An antibody Fv against a glutaredoxin domain-containing protein

The starting design is an antibody Fv modelled against a largely helical face of a glutaredoxin domain-containing protein from Bacillota. Every structure and every change in binding described here is a computed prediction, with nothing measured at the bench.

Target: MKVVMYGTKACPDCVEAEEILKEKGIQYLYMEFSDNIGYLKRFLTLRDTNLIFDEVKENHWVGVPCFQFQDGSLSLDIDEVVKRADEEA

Starting design: VH: EVQLVQSGAEVKKPGESLKISCKGSGYTSKYPFVGWVRQMPGKGLEWMGMIFVLQGITYYSEKFKVQVTISADKSISTAYLQWSSLKASDTAMYYCARLDLGPDVDRLYWGQGTLVTVSS VL: DIVMTQTPLSLSVTPGQPASISCRSSQSLEDDDGDNLLHWYLQKPGQSPQLLIYEASNRESGVPDRFSGSGSGTDFTLKISRVEAEDVGVYYCMQAFTVIFTFGQGTKVEIK

Predicted starting complex, target first:
Amino acid sequence: MKVVMYGTKACPDCVEAEEILKEKGIQYLYMEFSDNIGYLKRFLTLRDTNLIFDEVKENHWVGVPCFQFQDGSLSLDIDEVVKRADEEA
Amino acid sequence: EVQLVQSGAEVKKPGESLKISCKGSGYTSKYPFVGWVRQMPGKGLEWMGMIFVLQGITYYSEKFKVQVTISADKSISTAYLQWSSLKASDTAMYYCARLDLGPDVDRLYWGQGTLVTVSS
Amino acid sequence: DIVMTQTPLSLSVTPGQPASISCRSSQSLEDDDGDNLLHWYLQKPGQSPQLLIYEASNRESGVPDRFSGSGSGTDFTLKISRVEAEDVGVYYCMQAFTVIFTFGQGTKVEIK
Repeated sequence: MKVVMYGTKACPDCVEAEEILKEKGIQYLYMEFSDNIGYLKRFLTLRDTNLIFDEVKENHWVGVPCFQFQDGSLSLDIDEVVKRADEEA
Repeated sequence: EVQLVQSGAEVKKPGESLKISCKGSGYTSKYPFVGWVRQMPGKGLEWMGMIFVLQGITYYSEKFKVQVTISADKSISTAYLQWSSLKASDTAMYYCARLDLGPDVDRLYWGQGTLVTVSS
Repeated sequence: DIVMTQTPLSLSVTPGQPASISCRSSQSLEDDDGDNLLHWYLQKPGQSPQLLIYEASNRESGVPDRFSGSGSGTDFTLKISRVEAEDVGVYYCMQAFTVIFTFGQGTKVEIK
């Protein structure tokens, strides 16, 4: 399984999530905002166009880490990513 | 129209703390970022870092990340630059700059500057 | 941090003559859409910096057409076809490719 992770090293939850992905041997592409402002722009577009972020906005959260699966579906929950990886293995 | 108004000039002594402000009017962008730029007397522009105002994430230039604190109060559209203990080498002009991330153009809008003088 | 290098650092120009300023980055500034996230600013004496050229080659509204930008990747150039007295100041290139922006050292343009 290959997943895209949107996030930033300035966010502790993103640091932790990356460590979990590495520990579980899950292949990922990290769209880290500080490396390329275009990754931040892509994330903000997802944040503006997906209902998964409605609760995030109400709670004044950024919405990172954000994971995108190969089918285009999104998750904000690292445990869901691990679960899907186990099921596909 | 985006307007950035910075707090007034400061004259301080070494060891004192300081917090300067940058108030934006009309945060019309969904995702305002506010950066800080130092210009030492007779020197060039140095990017210090910026804050993603609505979400509170801060990005620091490596040179400045332990020297200053960048913060914001989104309820009053204001960003801050803060020192816990000023040094004479902190004497400089400090600009705030607002970044609007756009589909075509990323633009910086500049404040008028805050002169900080640190001397014995 | 991306290092931005400007040359020359100082330029003394006879009015009406051309000027050229070079800016080089330590990595490519070209994004996935092919845009070069390199901007040119002018800081006139006693003023805040003002945008001249965005994304390497696009003139900001109100900027005279004697200013032009070119280049891509790591090498960029600002040209002034005929320097006028109002063009005096310090010119900076700035990269906005990462969220940690960086400026070149600046090029001071004077009239001789």

Numbering runs sequentially along each chain and follows no antibody scheme. Binder residues carry the label VH or VL, and unlabelled residues are the target's.

In CDR-H1, VH Lys30 forms a salt bridge with Asp48, VH Tyr31 lies against Leu44 and hydrogen-bonds to Asp48, and VH Phe33 covers Leu40. In CDR-H2, VH Gln55 and VH Ile57 meet the target's loop residue Val62, while VH Tyr59 hydrogen-bonds to Thr8 and rests on Ser34. CDR-H3 sets VH Leu101 against Ile37, Leu40 and Lys41, and pairs VH Asp106 with Lys41. VL Asp32 pairs with Arg42, and CDR-L3 runs along the target from Ser34 to Ile37. Each variant is built on the best design so far, called the parent sequence.

1. Tryptophan in place of VH Tyr31, with asparagine in place of VH Leu101, is predicted to destabilize the complex severely. The variant cannot be placed reliably on the target, so its contacts are unknown. Tryptophan lacks the tyrosine hydroxyl, and asparagine offers a polar amide to the greasy patch around Ile37 and Leu40, so either could be responsible.

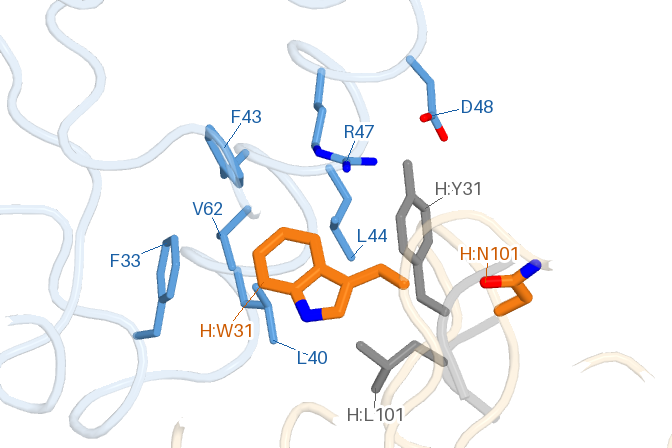
Tryptophan at VH 31 and asparagine at VH 101 are shown in orange, the old side chains in gray, and target residues including Leu40, Leu44 and Asp48 in blue. Dashes in these pictures mark polar contacts in a single prediction; a bond that most other predictions lack is treated as absent in the text.

2. Phenylalanine in place of VH Tyr31 and asparagine in place of VH Gln55 are together predicted to be damaging. The ring keeps Leu44 and reaches Arg47 and Val62, but no longer holds Asp48. The asparagine still meets Val62, which makes the missing hydroxyl the likelier cause. New salt bridges from VL Asp33 to Arg42 and from VL Glu55 to Lys41 do not make up the difference.

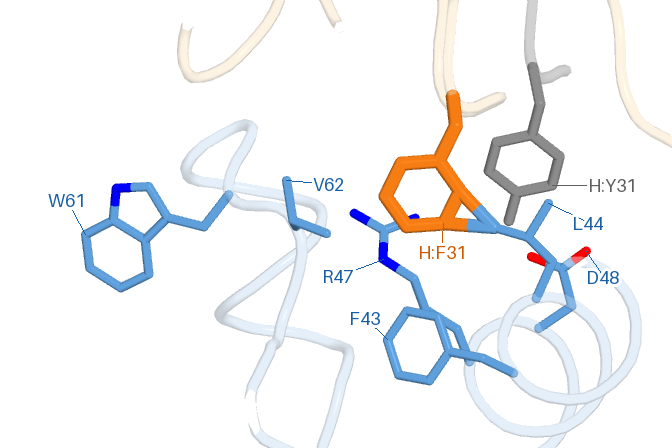
Phenylalanine in place of VH Tyr31, with target residues including Leu44, Arg47, Asp48 and Val62.

3. With threonine in place of VH Lys30 and leucine in place of VL Phe97, predicted stability is essentially unchanged, and the parent sequence stays. The salt bridge to Asp48 goes, as does the ring's contact with Asn36, while the main-chain hydrogen bond from VL 97 to Ile37 survives. Neither original side chain appears essential.

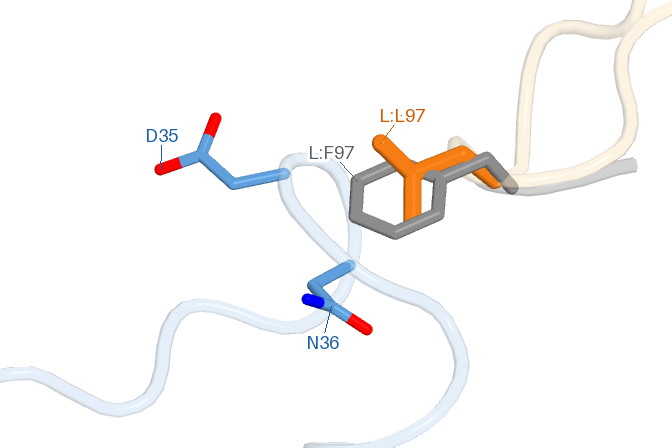
Leucine in place of VL Phe97, beside target Asp35 and Asn36.

4. Serine in place of VH Leu101, combined with proline in place of VL Thr98, is predicted to be highly damaging. No dependable binding mode emerges. Serine is probably too small and polar to cover the leucine's patch, and proline, replacing a threonine that lay against Asp35, may distort CDR-L3.

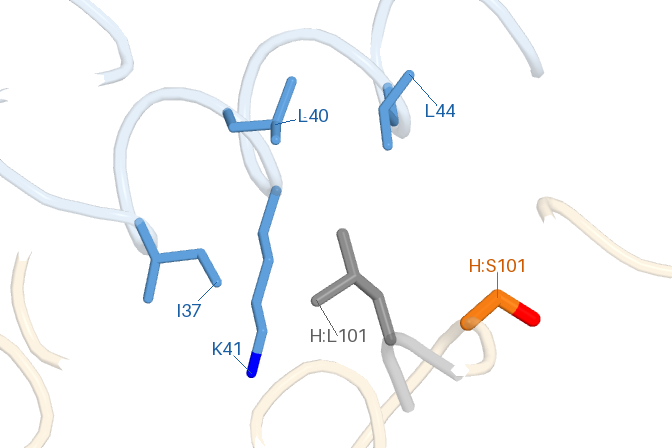
Serine in place of VH Leu101, laid onto the parent's pose, with target Ile37, Leu40, Lys41 and Leu44.

5. A variant with lysine in place of VH Tyr31 and phenylalanine in place of VL Ala96 is predicted to destabilize the complex. The lysine gives up the contacts with Leu44 and Asp48 and brings its positive charge near Arg47, a plausible source of repulsion. The phenylalanine only grazes Ile37, as the alanine did.

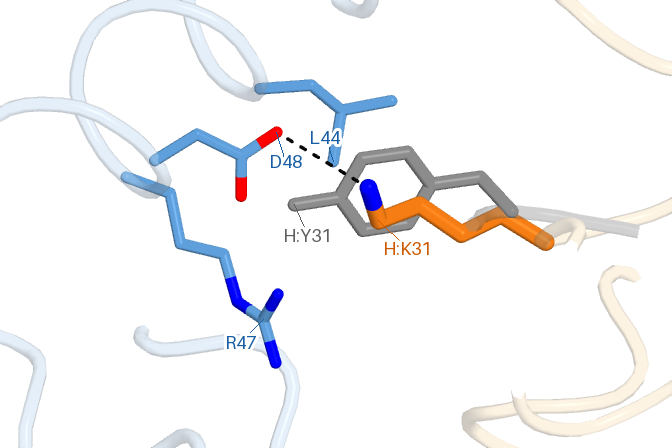
Lysine in place of VH Tyr31, with target Leu44, Arg47 and Asp48.

6. Valine in place of VH Leu101 and glutamine in place of VL Val99 are predicted to destabilize the complex greatly. The pose is too uncertain for contacts to be read. Valine is hydrophobic but may lack leucine's reach, while glutamine puts a polar group where VL Val99 met Ser34 and Ile37. The two effects cannot be separated.

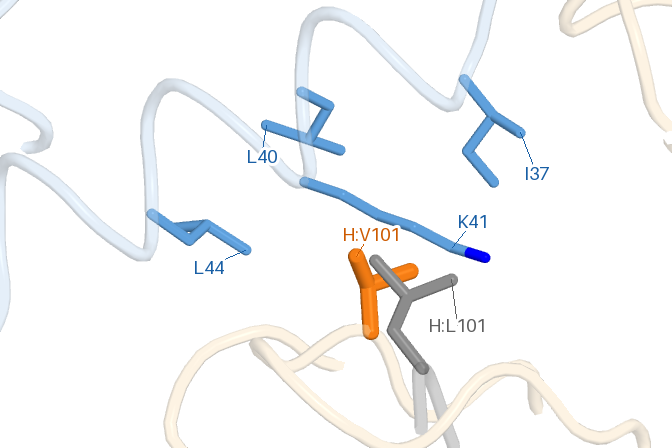
Valine in place of VH Leu101, with target Ile37, Leu40, Lys41 and Leu44.

7. Tyrosine in place of VH Leu54 and phenylalanine in place of VH Gln55 are predicted to stabilize the complex greatly, and both enter the parent sequence. Where the glutamine met only Val62, the phenylalanine lies against Arg47, Trp61 and Val62. The tyrosine just brushes His60, from a position that had no lasting contact, and VH Leu101 eases off Leu40. An aromatic ring suits those nonpolar loop residues and the arginine's long stem, so the contacts point to VH 55, although the two substitutions arrive together.

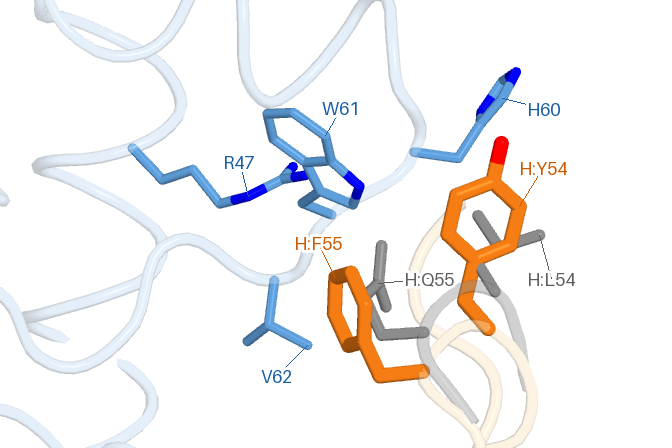
Tyrosine at VH 54 and phenylalanine at VH 55, with target Arg47, His60, Trp61 and Val62.

8. For threonine in place of VH Ile57 with alanine in place of VH Leu101, the predicted effect is severely damaging. Both original residues touch the target only lightly in the parent, yet the Fv shifts when they change. The threonine and VH Phe55 settle against Ala10, VH Phe55 leaves Arg47, and VH Tyr31 loses Asp48. The alanine barely reaches Leu44. One or both of the larger side chains may help set the Fv's position.

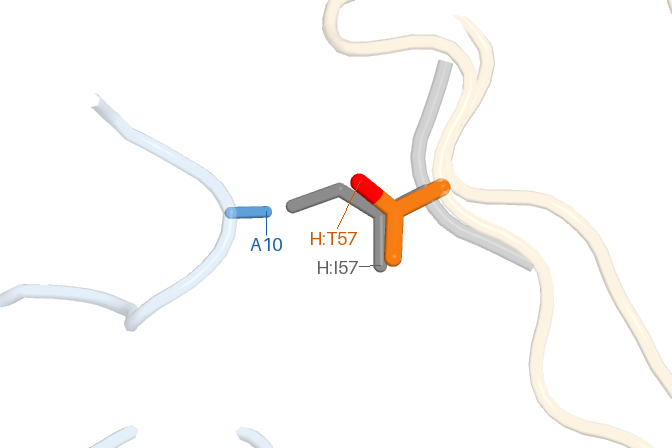
Threonine in place of VH Ile57 beside target Ala10, with the parent laid onto the new pose.

9. Leucine in place of both VL Phe97 and VL Val99 is predicted to be advantageous, and the pair is carried forward. VL Leu97 gives up Asn36 but keeps the main-chain bond to Ile37. The parent's valine rested on Ser34 alone, whereas VL Leu99 spans Phe33, Ser34 and Ile37 and makes a main-chain hydrogen bond with Ser34. Elsewhere VH Phe55 gains Leu44 and VL Asp32 draws closer against Arg42, though VH Tyr31 loses a hydrogen bond to Arg47. Broader nonpolar contact may account for the gain.

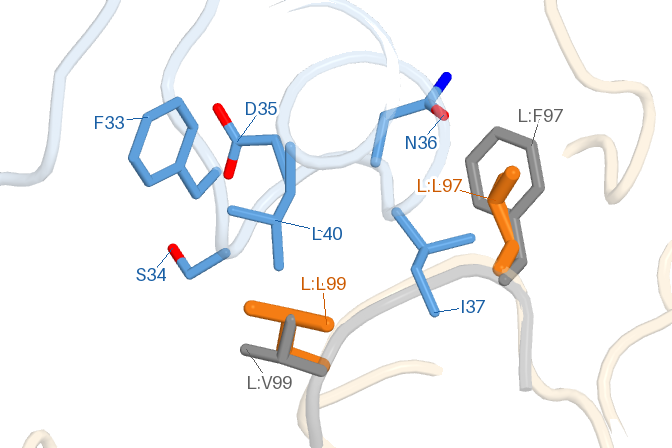
Leucines at VL 97 and VL 99, with target Phe33 through Ile37 and Leu40.

10. Tyrosine in place of VH Pro32 is predicted to stabilize the complex, and it joins the parent sequence. Neither residue makes lasting contact with the target, so direct contacts do not explain the result. VH Tyr54 gains a hydrogen bond to Arg47 and VH Phe55 reaches Phe43, while VH Leu101 loses Ile37 and the VH Gly102 backbone loses a bond to Lys41. Replacing the proline may let the loops settle differently.

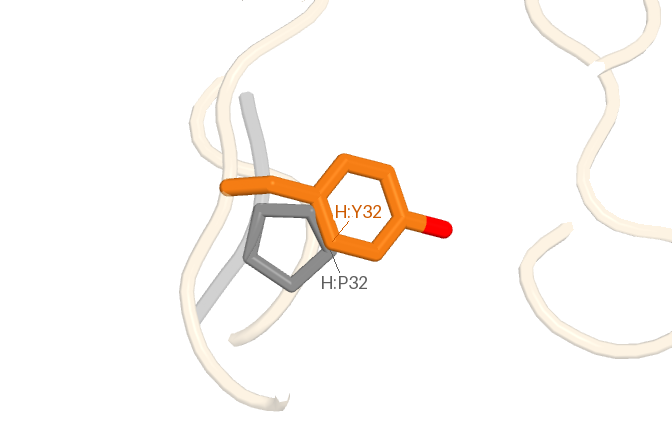
Tyrosine in place of VH Pro32, with no target residue near enough to be drawn.

11. Valine in place of VH Phe55 is predicted to be damaging. The ring lay against Phe43, Leu44, Arg47 and Val62, and valine retains only Val62. This single substitution shows that the phenylalanine matters in the model, probably because it is large enough to bridge the target's helix and loop.

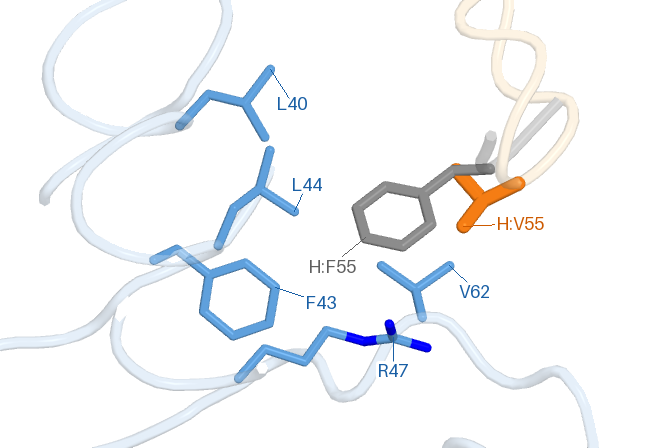
Valine in place of VH Phe55, with target Leu40, Phe43, Leu44, Arg47 and Val62.

12. Putting leucine in place of VH Tyr59 and isoleucine in place of VH Leu99 is predicted to destabilize the complex. The new leucine cannot hydrogen-bond to Thr8 and only skims that residue and Ser34. In CDR-H3, the isoleucine loses what was already a faint contact with Ile37. The tyrosine looks the greater loss, though it is not tested alone.

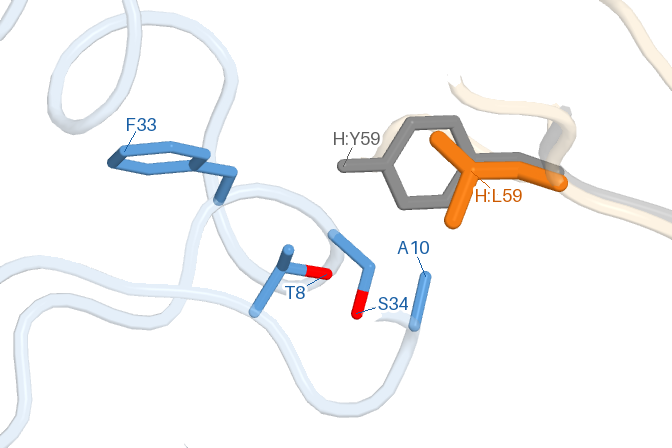
Leucine in place of VH Tyr59, with target Thr8, Ala10, Phe33 and Ser34.

13. On its own, isoleucine in place of VH Tyr31 is predicted to be damaging. It holds neither Leu44 nor Asp48, and the loss spreads: VH Lys30 parts from Asp48, VH Phe52 from Leu44, and VH Tyr54 from Arg47. Together with the tryptophan, phenylalanine and lysine variants, this suggests that the site favors a ring with a suitably placed hydroxyl.

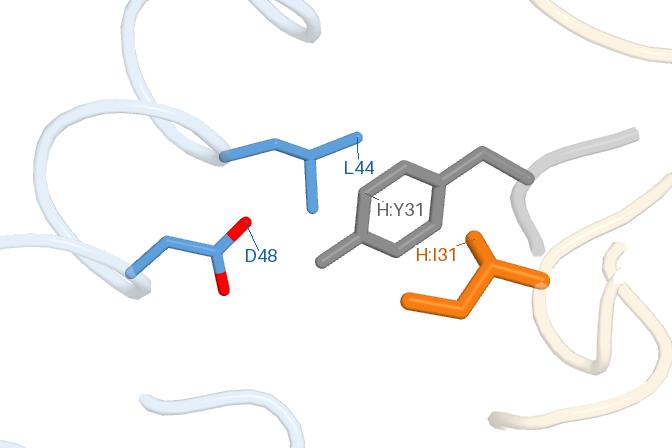
Isoleucine in place of VH Tyr31, with target Leu44 and Asp48.

14. Lysine in place of VL Leu37 and tyrosine in place of VL Leu97 are predicted to be tolerated, without a gain that would carry them forward. The lysine loses a glancing contact with target Ile37. The tyrosine keeps the main-chain bond to that residue and adds packing and a backbone hydrogen bond with Asn36. The extra contacts bring no net benefit, consistent with VL 97 working mostly through its main chain.

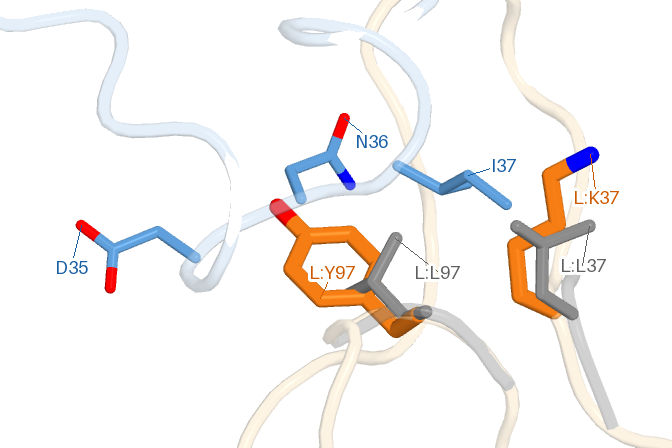
Tyrosine at VL 97 and lysine at VL 37, with target Asp35, Asn36 and Ile37.

15. Phenylalanine in place of VH Tyr59, alongside tyrosine in place of VH Leu101, is predicted to destabilize the complex. The phenylalanine stays on Ser34 but lacks the hydroxyl for Thr8. The new tyrosine touches Leu44 as well as the leucine's partner, Lys41. The lost hydrogen bond would fit variant 12, though a poorly fitting ring at VH 101 could also contribute.

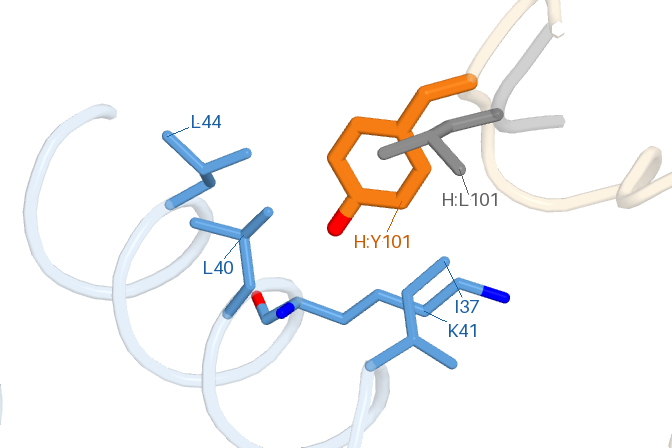
Tyrosine in place of VH Leu101, with target Ile37, Leu40, Lys41 and Leu44.

16. Valine in place of VL Leu99, a return to the starting residue, is predicted to be about neutral, and the parent sequence keeps leucine. Valine loses Phe33 but holds Ser34, Ile37 and the main-chain bond. VL Phe101 picks up Ile37, while the VH Lys30 salt bridge lapses. The gain in variant 9 therefore cannot simply be assigned to a longer side chain here.

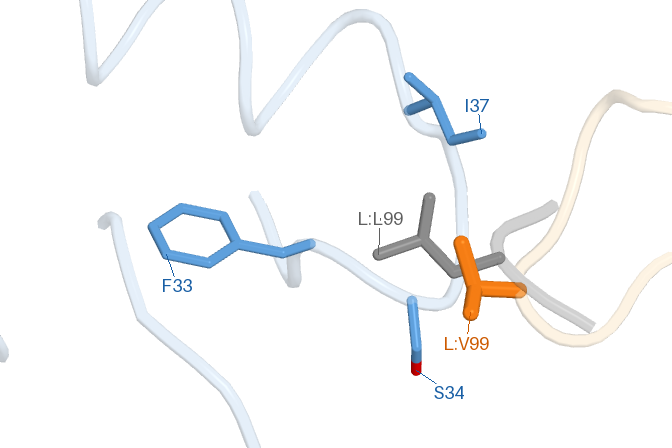
Valine in place of VL Leu99, with target Phe33, Ser34 and Ile37.

17. Tyrosine in place of VH Asp106 is predicted to be tolerated but no better, and is not retained. The salt bridge to Lys41 disappears and the tyrosine finds no lasting partner, while VH Leu101 regains Ile37 and Leu40. Either the ion pair contributes little or the recovered packing offsets its loss.

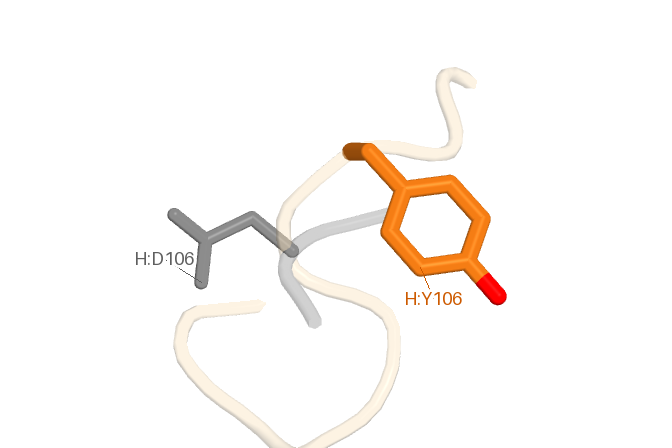
Tyrosine in place of VH Asp106, with the parent laid onto the new pose and no target residue near enough to be drawn.

The best design is variant 10, whose complex is predicted to be far more stable than the starting one. It differs from the start by VH Tyr32, VH Tyr54, VH Phe55, VL Leu97 and VL Leu99, and its interface is modelled with confidence.

Final design: VH: EVQLVQSGAEVKKPGESLKISCKGSGYTSKYYFVGWVRQMPGKGLEWMGMIFVYFGITYYSEKFKVQVTISADKSISTAYLQWSSLKASDTAMYYCARLDLGPDVDRLYWGQGTLVTVSS VL: DIVMTQTPLSLSVTPGQPASISCRSSQSLEDDDGDNLLHWYLQKPGQSPQLLIYEASNRESGVPDRFSGSGSGTDFTLKISRVEAEDVGVYYCMQALTLIFTFGQGTKVEIK

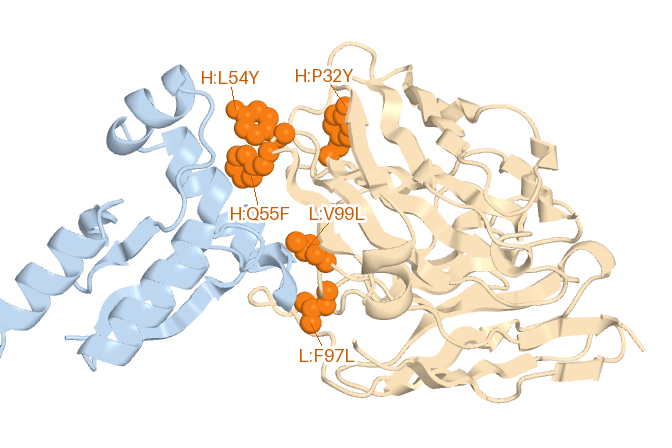
The whole final complex, with the target pale blue, the binder pale orange and the side chains that differ from the start as orange spheres.

Against this target, the predictions favor aromatic residues around the helix bearing Leu44. The clearest cases are tyrosine at VH 31, covering Leu44 and bonding to Asp48, and phenylalanine at VH 55, reaching from that helix to Val62. Tyrosine at VH 32 helps, apparently indirectly, and tyrosine at VH 54 supplies a bond to Arg47. VH Phe33 and VH Phe52 add cover over Leu40, though neither is varied. On the evidence of paired substitutions, the predictions also favor tyrosine at VH 59 for its bond to Thr8, and leucine at VH 101.

Along Ser34 to Ile37, the modelled interface uses main-chain hydrogen bonds from CDR-L3 and allows more choice: leucine, phenylalanine or tyrosine at VL 97, and leucine or valine at VL 99. The salt bridges from VH 30 and VH 106 appear dispensable. The changes to avoid are removing the hydroxyl at VH 31 or VH 59, bringing a positive charge near Arg47, shrinking VH 55, and shortening VH 101, which features in every one of the largest predicted losses.